Nanobody variants against CcmA

The target was the cell shape determination protein CcmA from Bacteroidales, possibly a single domain of it: MFFRKKKKVRYESDEEVQVDAFINLPTKTTITGDLRAERAVRVDCDFKGNIVTTERVVISREGRVEGNVKCSSALISGRVRGNIVALEALTLQVPAHIKGNILTKNIYIEPGVVIDGVYKIIEDKSYIVSRDKKNY

Starting nanobody (numbered sequentially, not by an antibody scheme): QVQLVESGGGLVQAGGSLRLSCAASGSISNANFVGWYRQAPGKQRELVAAILMLDVIKYADSVKGRFTISRDNAKNTVYLQMNSLKPGDTAVYYCNLERWRPGVIDDYWGQGTQVTVSS

The two are predicted to dock like this:
């Protein structure tokens, strides 16, 4: 199956100029501290601390976060030890490993992802979650 | 074992205000959920307001704009400021705290405080 490369790809074009601004935390790096931003954040490093952004967080398979993550949406293939709040959506892809609790409106979990914790779904209506475990 | 003690309830005229307090016997800073429920006679207990993980705040639609939930972690206390009270707000108000652990939610409740709103 072939797409006709029809587009007169402007390889010299200003498409680089249209790349959304984001914070890139690269591999082979260790960061300790809190990050607060209004930009998307990509984590390929070892990050120890909290990440809070109004935008998207991507944690690649090389990324490790020890701390809490609060964002609008997240795509995670790496490791997180802490709590995650993704207000709109959370996608977990292998080999993601989460040790902590998750709160989000929508969650997608690829088969094989490990979650050691509780996840709950935020609804637009009144937040009601059954807690009656029949007390065992 | 966390004990929760509510205070601040009472009788108030419509349009008035009350502030409820919930004192916890232990730290509330690590709670995954702290909040207020209410139960009117003949009705099911319903969520009023909550502070969830990482300060996500939720309100029941019926109280939005009139009630404000807050907390003071240093005092291990959760508050509910209730303004523009209506007779329909009459209920017993309960403080609730949850801690989430793998496979388990530890769930703690206060005994409740009565709020009565007269016309």
């Amino acid at each position: 199956m072939f797409f006709r490369k029809k587009k007169k790809v402007r390889y010299e074009s200003d498409e680089e100029v249209q790349v959304d601004a984001f914070i890139n935390l690269p591999t082979k790096t260790t960061i300790t501290g809190d990050l607060r931003a209004e930009r998307a954040v990509r984590v390929d490093c070892d990050f120890k601390g909290n990440i809070v952004t109004t935008e998207r967080v991507v944690i690649s398979r090389e990324g490790r976060v020890e701390g809490n993550v609060k964002c609008s949406s997240a795509l995670i293939s790496g490791r997180v030890r802490g709590n995650i709040v993704a207000l709109e959506a959370l996608t977990l892809q292998v080999p993601a490993h989460i040790k902590g609790n998750i709160l989000t409106k929508n969650i997608y979990i690829e088969p094989g992802v490990v979650i050691d914790g509780v996840y709950k779904i935020i609804e637009d209506k009144s937040y009601i979650v059954s807690r009656d475990k029949k007390n065992y | 074992q966390v004990q929760l003690v509510e205070s601040g309830g009472g009788l108030v005229q419509a349009g008035g205000s009350l502030r409820l307090s919930c004192a916890a016997s232990g730290s509330i800073s690590n709670a995954n959920f702290v909040g207020w429920y209410r139960q009117a006679p003949g009705k099911q207990r319903e969520l009023v307001a909550a502070i969830l993980m990482l300060d996500v705040i939720k309100y029941a639609d019926s109280v939005k704009g009139r009630f404000t939930i807050s907390r003071d972690n240093a005092k291990n206390t959760v508050y509910l400021q209730m303004n523009s009270l209506k007779p329909g707000d009459t209920a017993v108000y309960y403080c609730n705290l949850e801690r989430w652990r793998p496979g388990v939610i530890d769930d703690y409740w206060g005994q409740g405080t009565q709020v009565t709103v007269s016309s």

All structures and all gains or losses in binding were computed predictions, and none was checked by experiment.

The first edit, V56F, enlarged a CDR2 valine that lay against target Val85 and Leu103. It scored below the starting design, which remained the template. Phe56 also reached target Leu87, Ile122, Ile128 and Val129, and binder Ile57 and Tyr59 gained hydrogen bonds, but the nanobody moved. The ring may have fitted only by displacing the binder into a less favorable position.

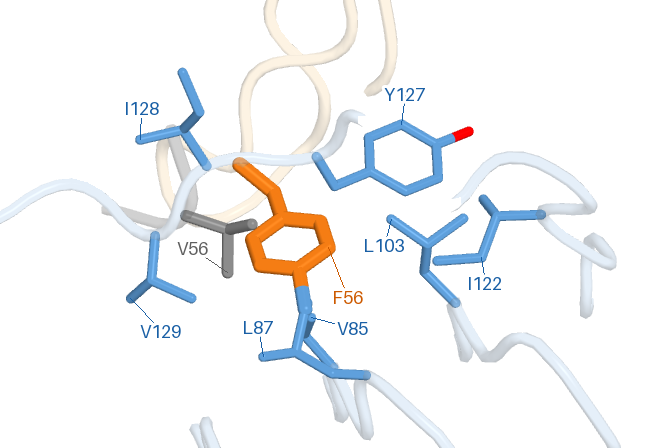
V56F near target Val85, Leu87, Leu103 and Ile128, with the old side chain gray, the new one orange and target residues blue. Here and below, any dashes link polar atoms that lie close in one sampled model; the text follows the consensus of the predictions, so the two can differ.

P102L replaced the CDR3 proline resting on target Asp116 and Gly117. The edit was predicted to weaken binding. Leu102 found no lasting contact and the binder shifted, suggesting that the compact, rigid proline had helped hold CDR3 against this stretch.

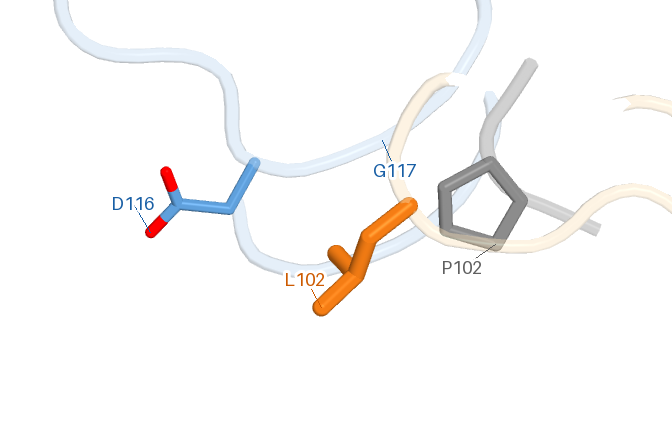
P102L beside target Asp116 and Gly117.

L54F changed a CDR2 leucine that touched target Asn68, Lys70 and Val85 and hydrogen-bonded through its backbone to Lys70. This variant scored far below the template. No reliable binding arrangement emerged, so poor accommodation of the larger, flat ring was only a plausible explanation.

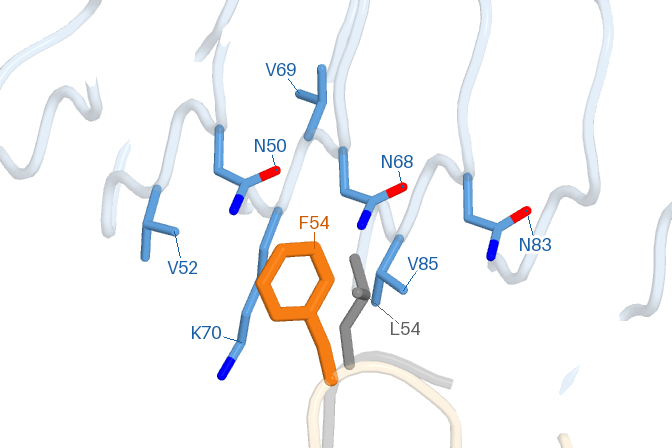
L54F with target Asn68, Lys70, Asn83 and Val85.

V56I added one carbon to the binder valine contacting target Val85 and Leu103. It underperformed in silico. Ile56 kept both contacts and added target Leu87, while binder Lys58 met target Ser126. As with phenylalanine, extra contact brought no benefit, hinting that valine's size suited this site.

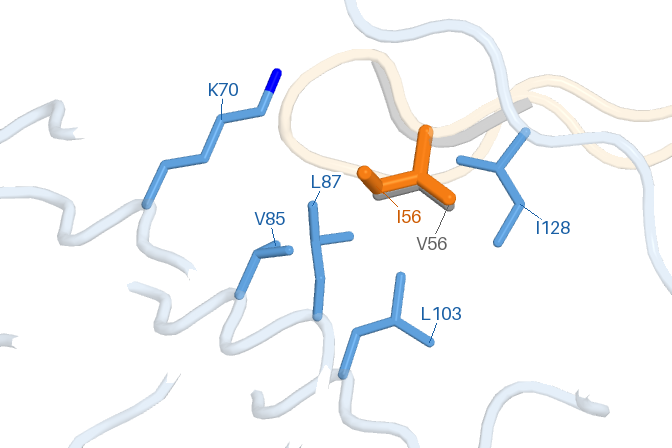
V56I near target Val85, Leu87 and Leu103, with the old binder laid onto the new pose.

M53Q, K58W and E98W were made together. Binder Met53 had nestled among target Asn83, Val85, Asn101, Ile102 and Leu103. Binder Lys58 had grazed target Ile122 and Glu123, and CDR3 Glu98 had formed salt bridges with target Lys120 and Arg131. The combination was predicted to impair binding severely, and the complex could not be modelled with confidence. A polar amide on a partly hydrophobic patch or the loss of the acid could have contributed, but no edit was isolated.

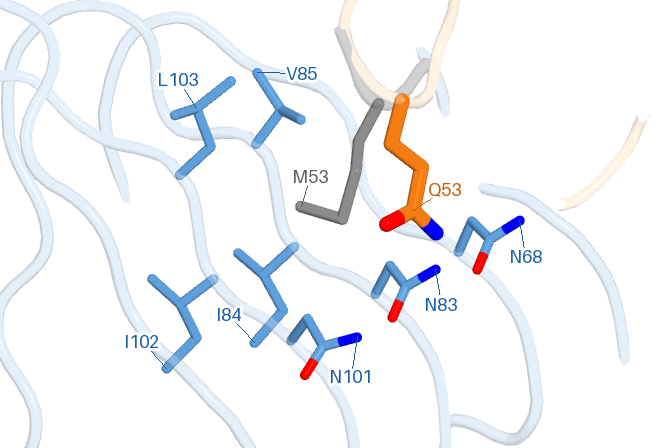
M53Q near target Asn83, Val85 and Leu103, with the variant laid onto the template's pose.

Another variant combined L54Q, E98D and D107S. In the template, Leu54 sat on target Asn68, Lys70 and Val85, Glu98 paired with target Lys120 and Arg131, and CDR3 Asp107 only brushed that arginine. The variant scored far lower, and its placement was uncertain. Glutamine may have sacrificed nonpolar packing, and the shorter aspartate may have fallen short of its partners.

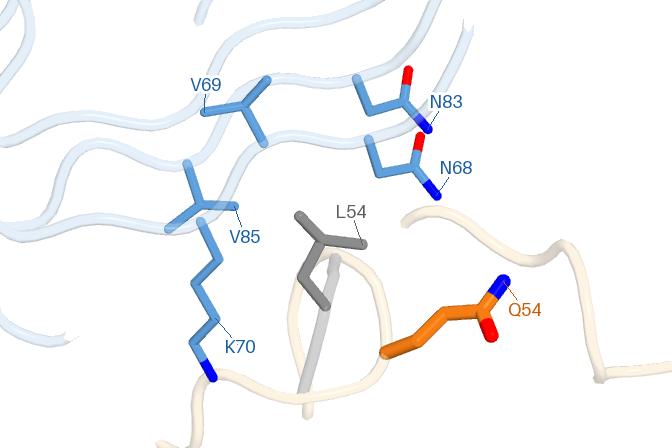
L54Q near target Asn68, Lys70 and Val85, with the variant superimposed on the template's pose.

E98D, R101Y and G103P all lay in CDR3, altering the salt-bridging glutamate and two residues in marginal contact with target Val118. Predicted binding weakened sharply. Without a dependable complex, the cause stayed open: the acid's reduced reach, the new aromatic ring or proline's restriction of the loop could each have mattered.

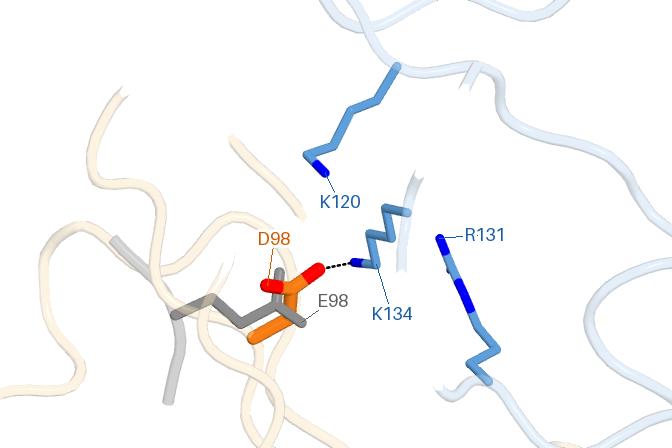
E98D with target Lys120, Arg131 and Lys134.

M53W, D55Y and K58Y put three aromatic residues into CDR2. Binder Met53 had occupied the target patch around Val85 and Leu103, whereas Asp55 had only skimmed target Lys70, and Lys58 target Ile122 and Glu123. This variant greatly underperformed in silico and yielded no trustworthy pose. The combined bulk may have been too much for a loop lying against the target's strands.

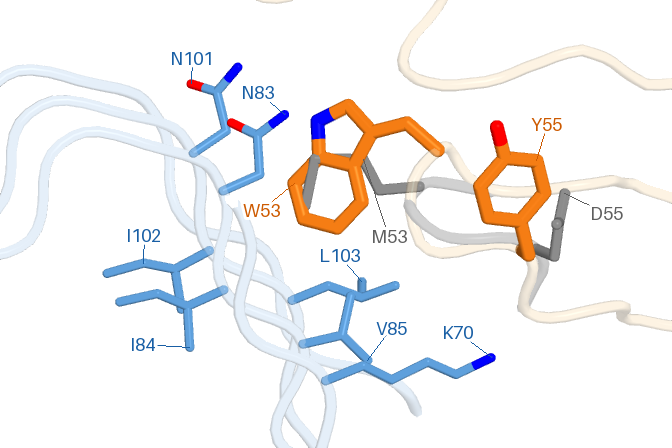
M53W and D55Y near target Lys70, Val85 and Leu103, with the variant laid onto the template's pose.

K58N shortened and neutralized the binder lysine at the fringe of target Ile122 and Glu123. It was predicted to strengthen binding, and the variant became the template. Asn58 hydrogen-bonded to target Ser126 and the Tyr127 backbone and lay against Ile128. As the binder repositioned, its Phe33 met target Lys120, its Val56 met target Ile128, and its Ile57 formed a backbone-to-backbone hydrogen bond with target Val129. The short amide probably let CDR2 settle alongside this target strand.

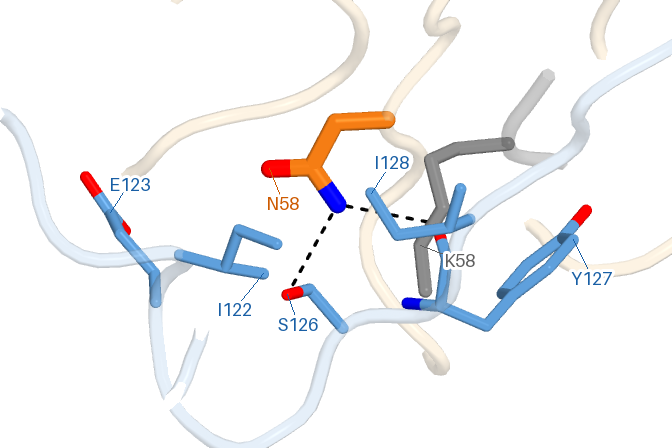
K58N with target Glu123, Ser126, Tyr127 and Ile128.

N30D, L52F and I57L followed. CDR1 Asn30 had no persistent target contact, CDR2 Leu52 touched target Leu103, and binder Ile57 made the backbone bond to target Val129. The variant scored above the template, and all three edits were carried forward. Asp30 stayed out of contact and Phe52 still touched target Leu103. Leu57 kept the backbone bond and added packing against target Val129 and Arg131, while binder Phe33 left target Lys120. Leucine's different branching may have suited the strand, though its contribution was not separated from the others.

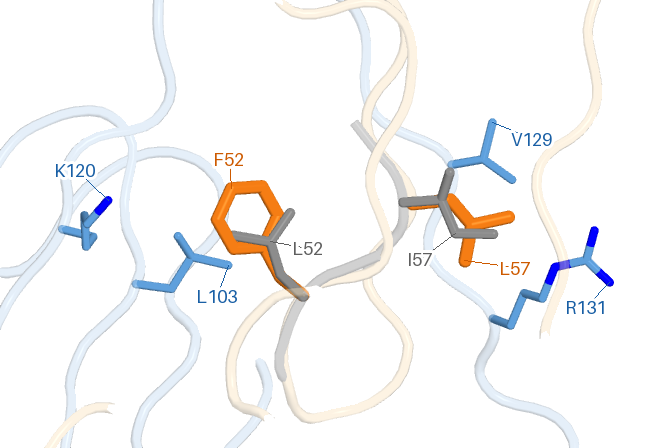
I57L and L52F with target Leu103, Lys120, Val129 and Arg131.

L54F was applied to this template, where Leu54 still touched target Asn68, Lys70 and Val85 and bonded to Lys70. A large impairment of binding was predicted. Phe54 kept those neighbors and reached target Tyr136, but the hydrogen bond disappeared. Binder Asp55 also lost its backbone bond to target Arg131, and binder Val56 came off target Val85. The ring seemed to disturb the fit of the adjoining loop.

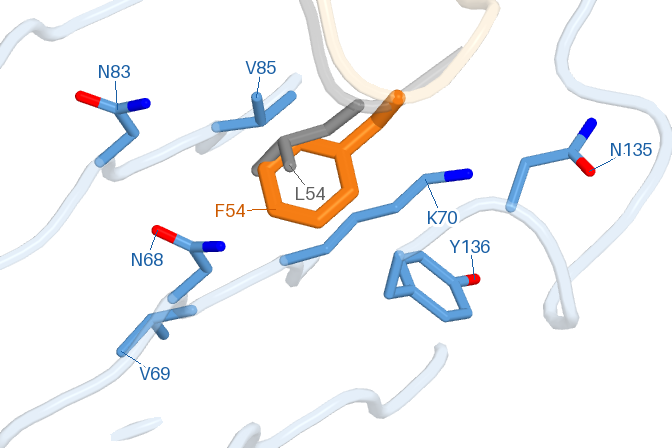
L54F among target Asn68, Lys70, Val85 and Tyr136.

F52L, L57I and N58K restored the starting CDR2. Binder Phe52 had touched target Leu103, Leu57 had engaged target Val129 and Arg131, and Asn58 had bonded to target Ser126 and Tyr127. The variant underperformed the template in silico. Leu52 kept its contact, Ile57 had no stable partner, and Lys58 turned to target Lys125 and a salt bridge with Glu123. The binder shifted, losing backbone bonds from its Asp55 and Tyr59 to target Arg131 and Tyr127. The new charge pair apparently could not replace the strand pairing.

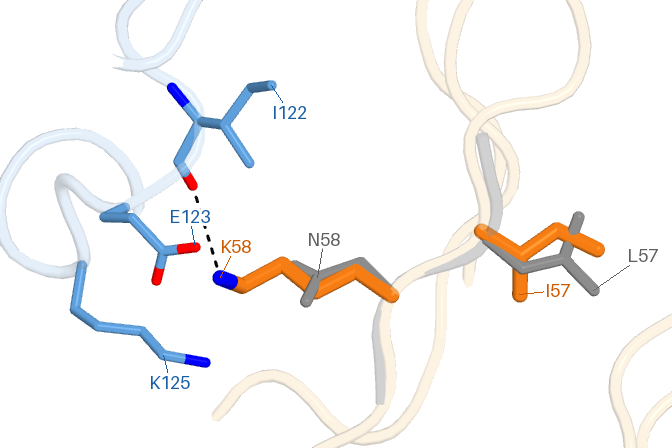
N58K and L57I near target Ile122, Glu123 and Lys125, with the old binder laid onto the new pose.

Y59D replaced a CDR2 tyrosine that leaned on target Tyr127 and Val129 and shared a backbone hydrogen bond with the former. It scored far below the template. In the altered pose, Asp59 and binder Glu46 formed salt bridges with target Lys125, but the tyrosine's contacts were gone, and binder Met53 and Leu54 lost some packing. The ring likely helped hold the whole loop in place.

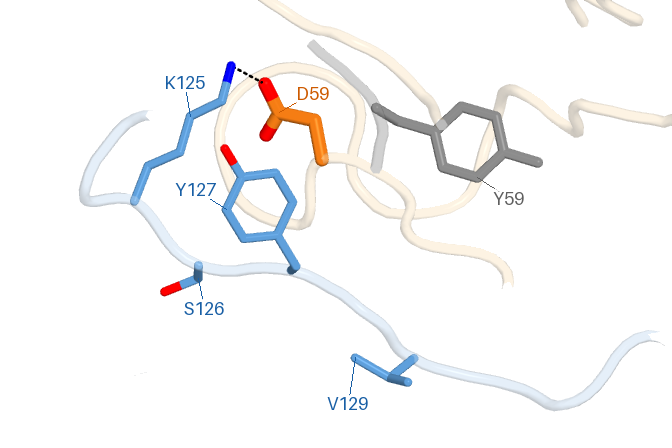
Y59D with target Lys125, Ser126, Tyr127 and Val129.

F33S removed a CDR1 ring that by then had no consistent contact with the target. The variant outperformed the template in silico and replaced it. Ser33 made no steady contact either, so the contacts did not explain the gain.

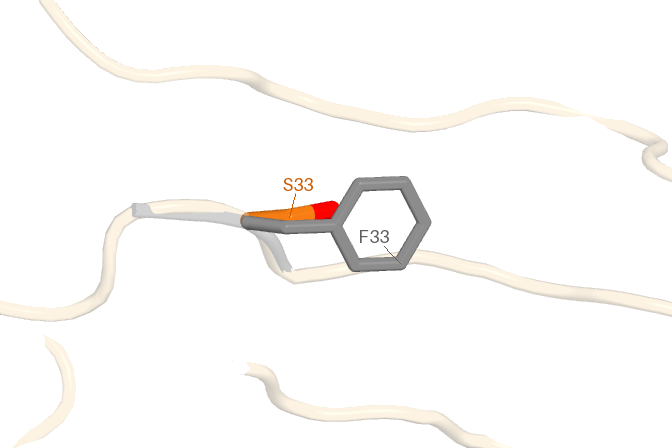
F33S, with no target residue close enough to be drawn.

L54F was then made in the Ser33 template, whose Leu54 retained its packing on target Asn68, Lys70 and Val85 and its backbone bond. Binding was predicted to weaken greatly. Phe54 lost target Lys70 and gained Asn83, Asn135 and Tyr136. Binder Phe52 reached target Lys120, but binder Met53 left target Val85 and Ile102, and binder Asp55 lost its salt bridge to target Arg131. Again the ring appeared to make room at its neighbors' expense.

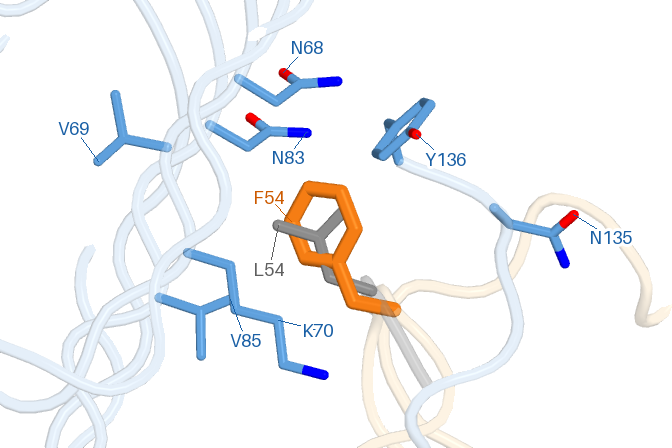
L54F with target Asn68, Asn83, Val85, Asn135 and Tyr136.

The best design overall carried N30D, F33S, L52F, I57L and K58N, and scored far above the start with a confidently predicted interface: QVQLVESGGGLVQAGGSLRLSCAASGSISDANSVGWYRQAPGKQRELVAAIFMLDVLNYADSVKGRFTISRDNAKNTVYLQMNSLKPGDTAVYYCNLERWRPGVIDDYWGQGTQVTVSS

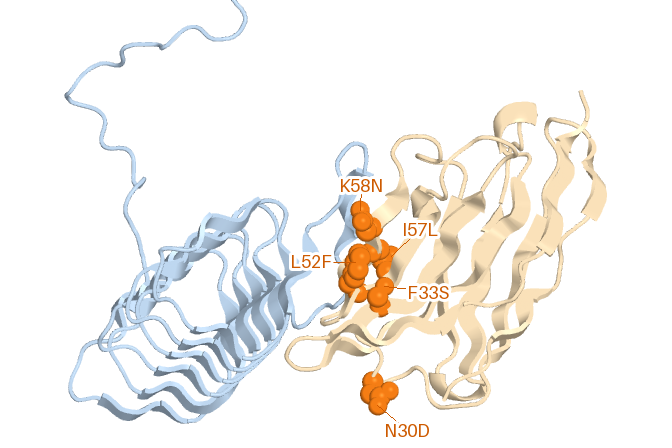
The whole final complex, with the target pale blue, the binder pale orange and side chains that differ from the start as orange spheres.

The predictions favored an interface carried mainly by CDR2. Binder Phe52, Met53, Leu54 and Val56 supplied hydrophobic side chains to the target surface around Val85 and Leu103, with leucine preferred over phenylalanine at 54 and valine over larger residues at 56. Binder Leu57, Asn58 and Tyr59 ran along target Ser126 to Val129, where backbone pairing, a short amide at 58 and an aromatic ring at 59 fared best. Framework Asp61 and Lys64 extended this contact over target Lys125 to Tyr127.

The favored design also kept acids at binder positions 55 and 98, facing target Arg131 and Lys120, respectively. Its Trp100 lay on target Asn101, Val118 and Lys120, and its Pro102 on target Asp116 and Gly117. The predictions argued against added bulk at binder positions 54 and 56, lysine at 58, aspartate at 59 and leucine at 102. Replacing binder Met53 or Glu98 was also disfavored, though only tested alongside other edits. Extra contacts or salt bridges did not improve predicted binding when they cost CDR2 its packing or backbone hydrogen bonds.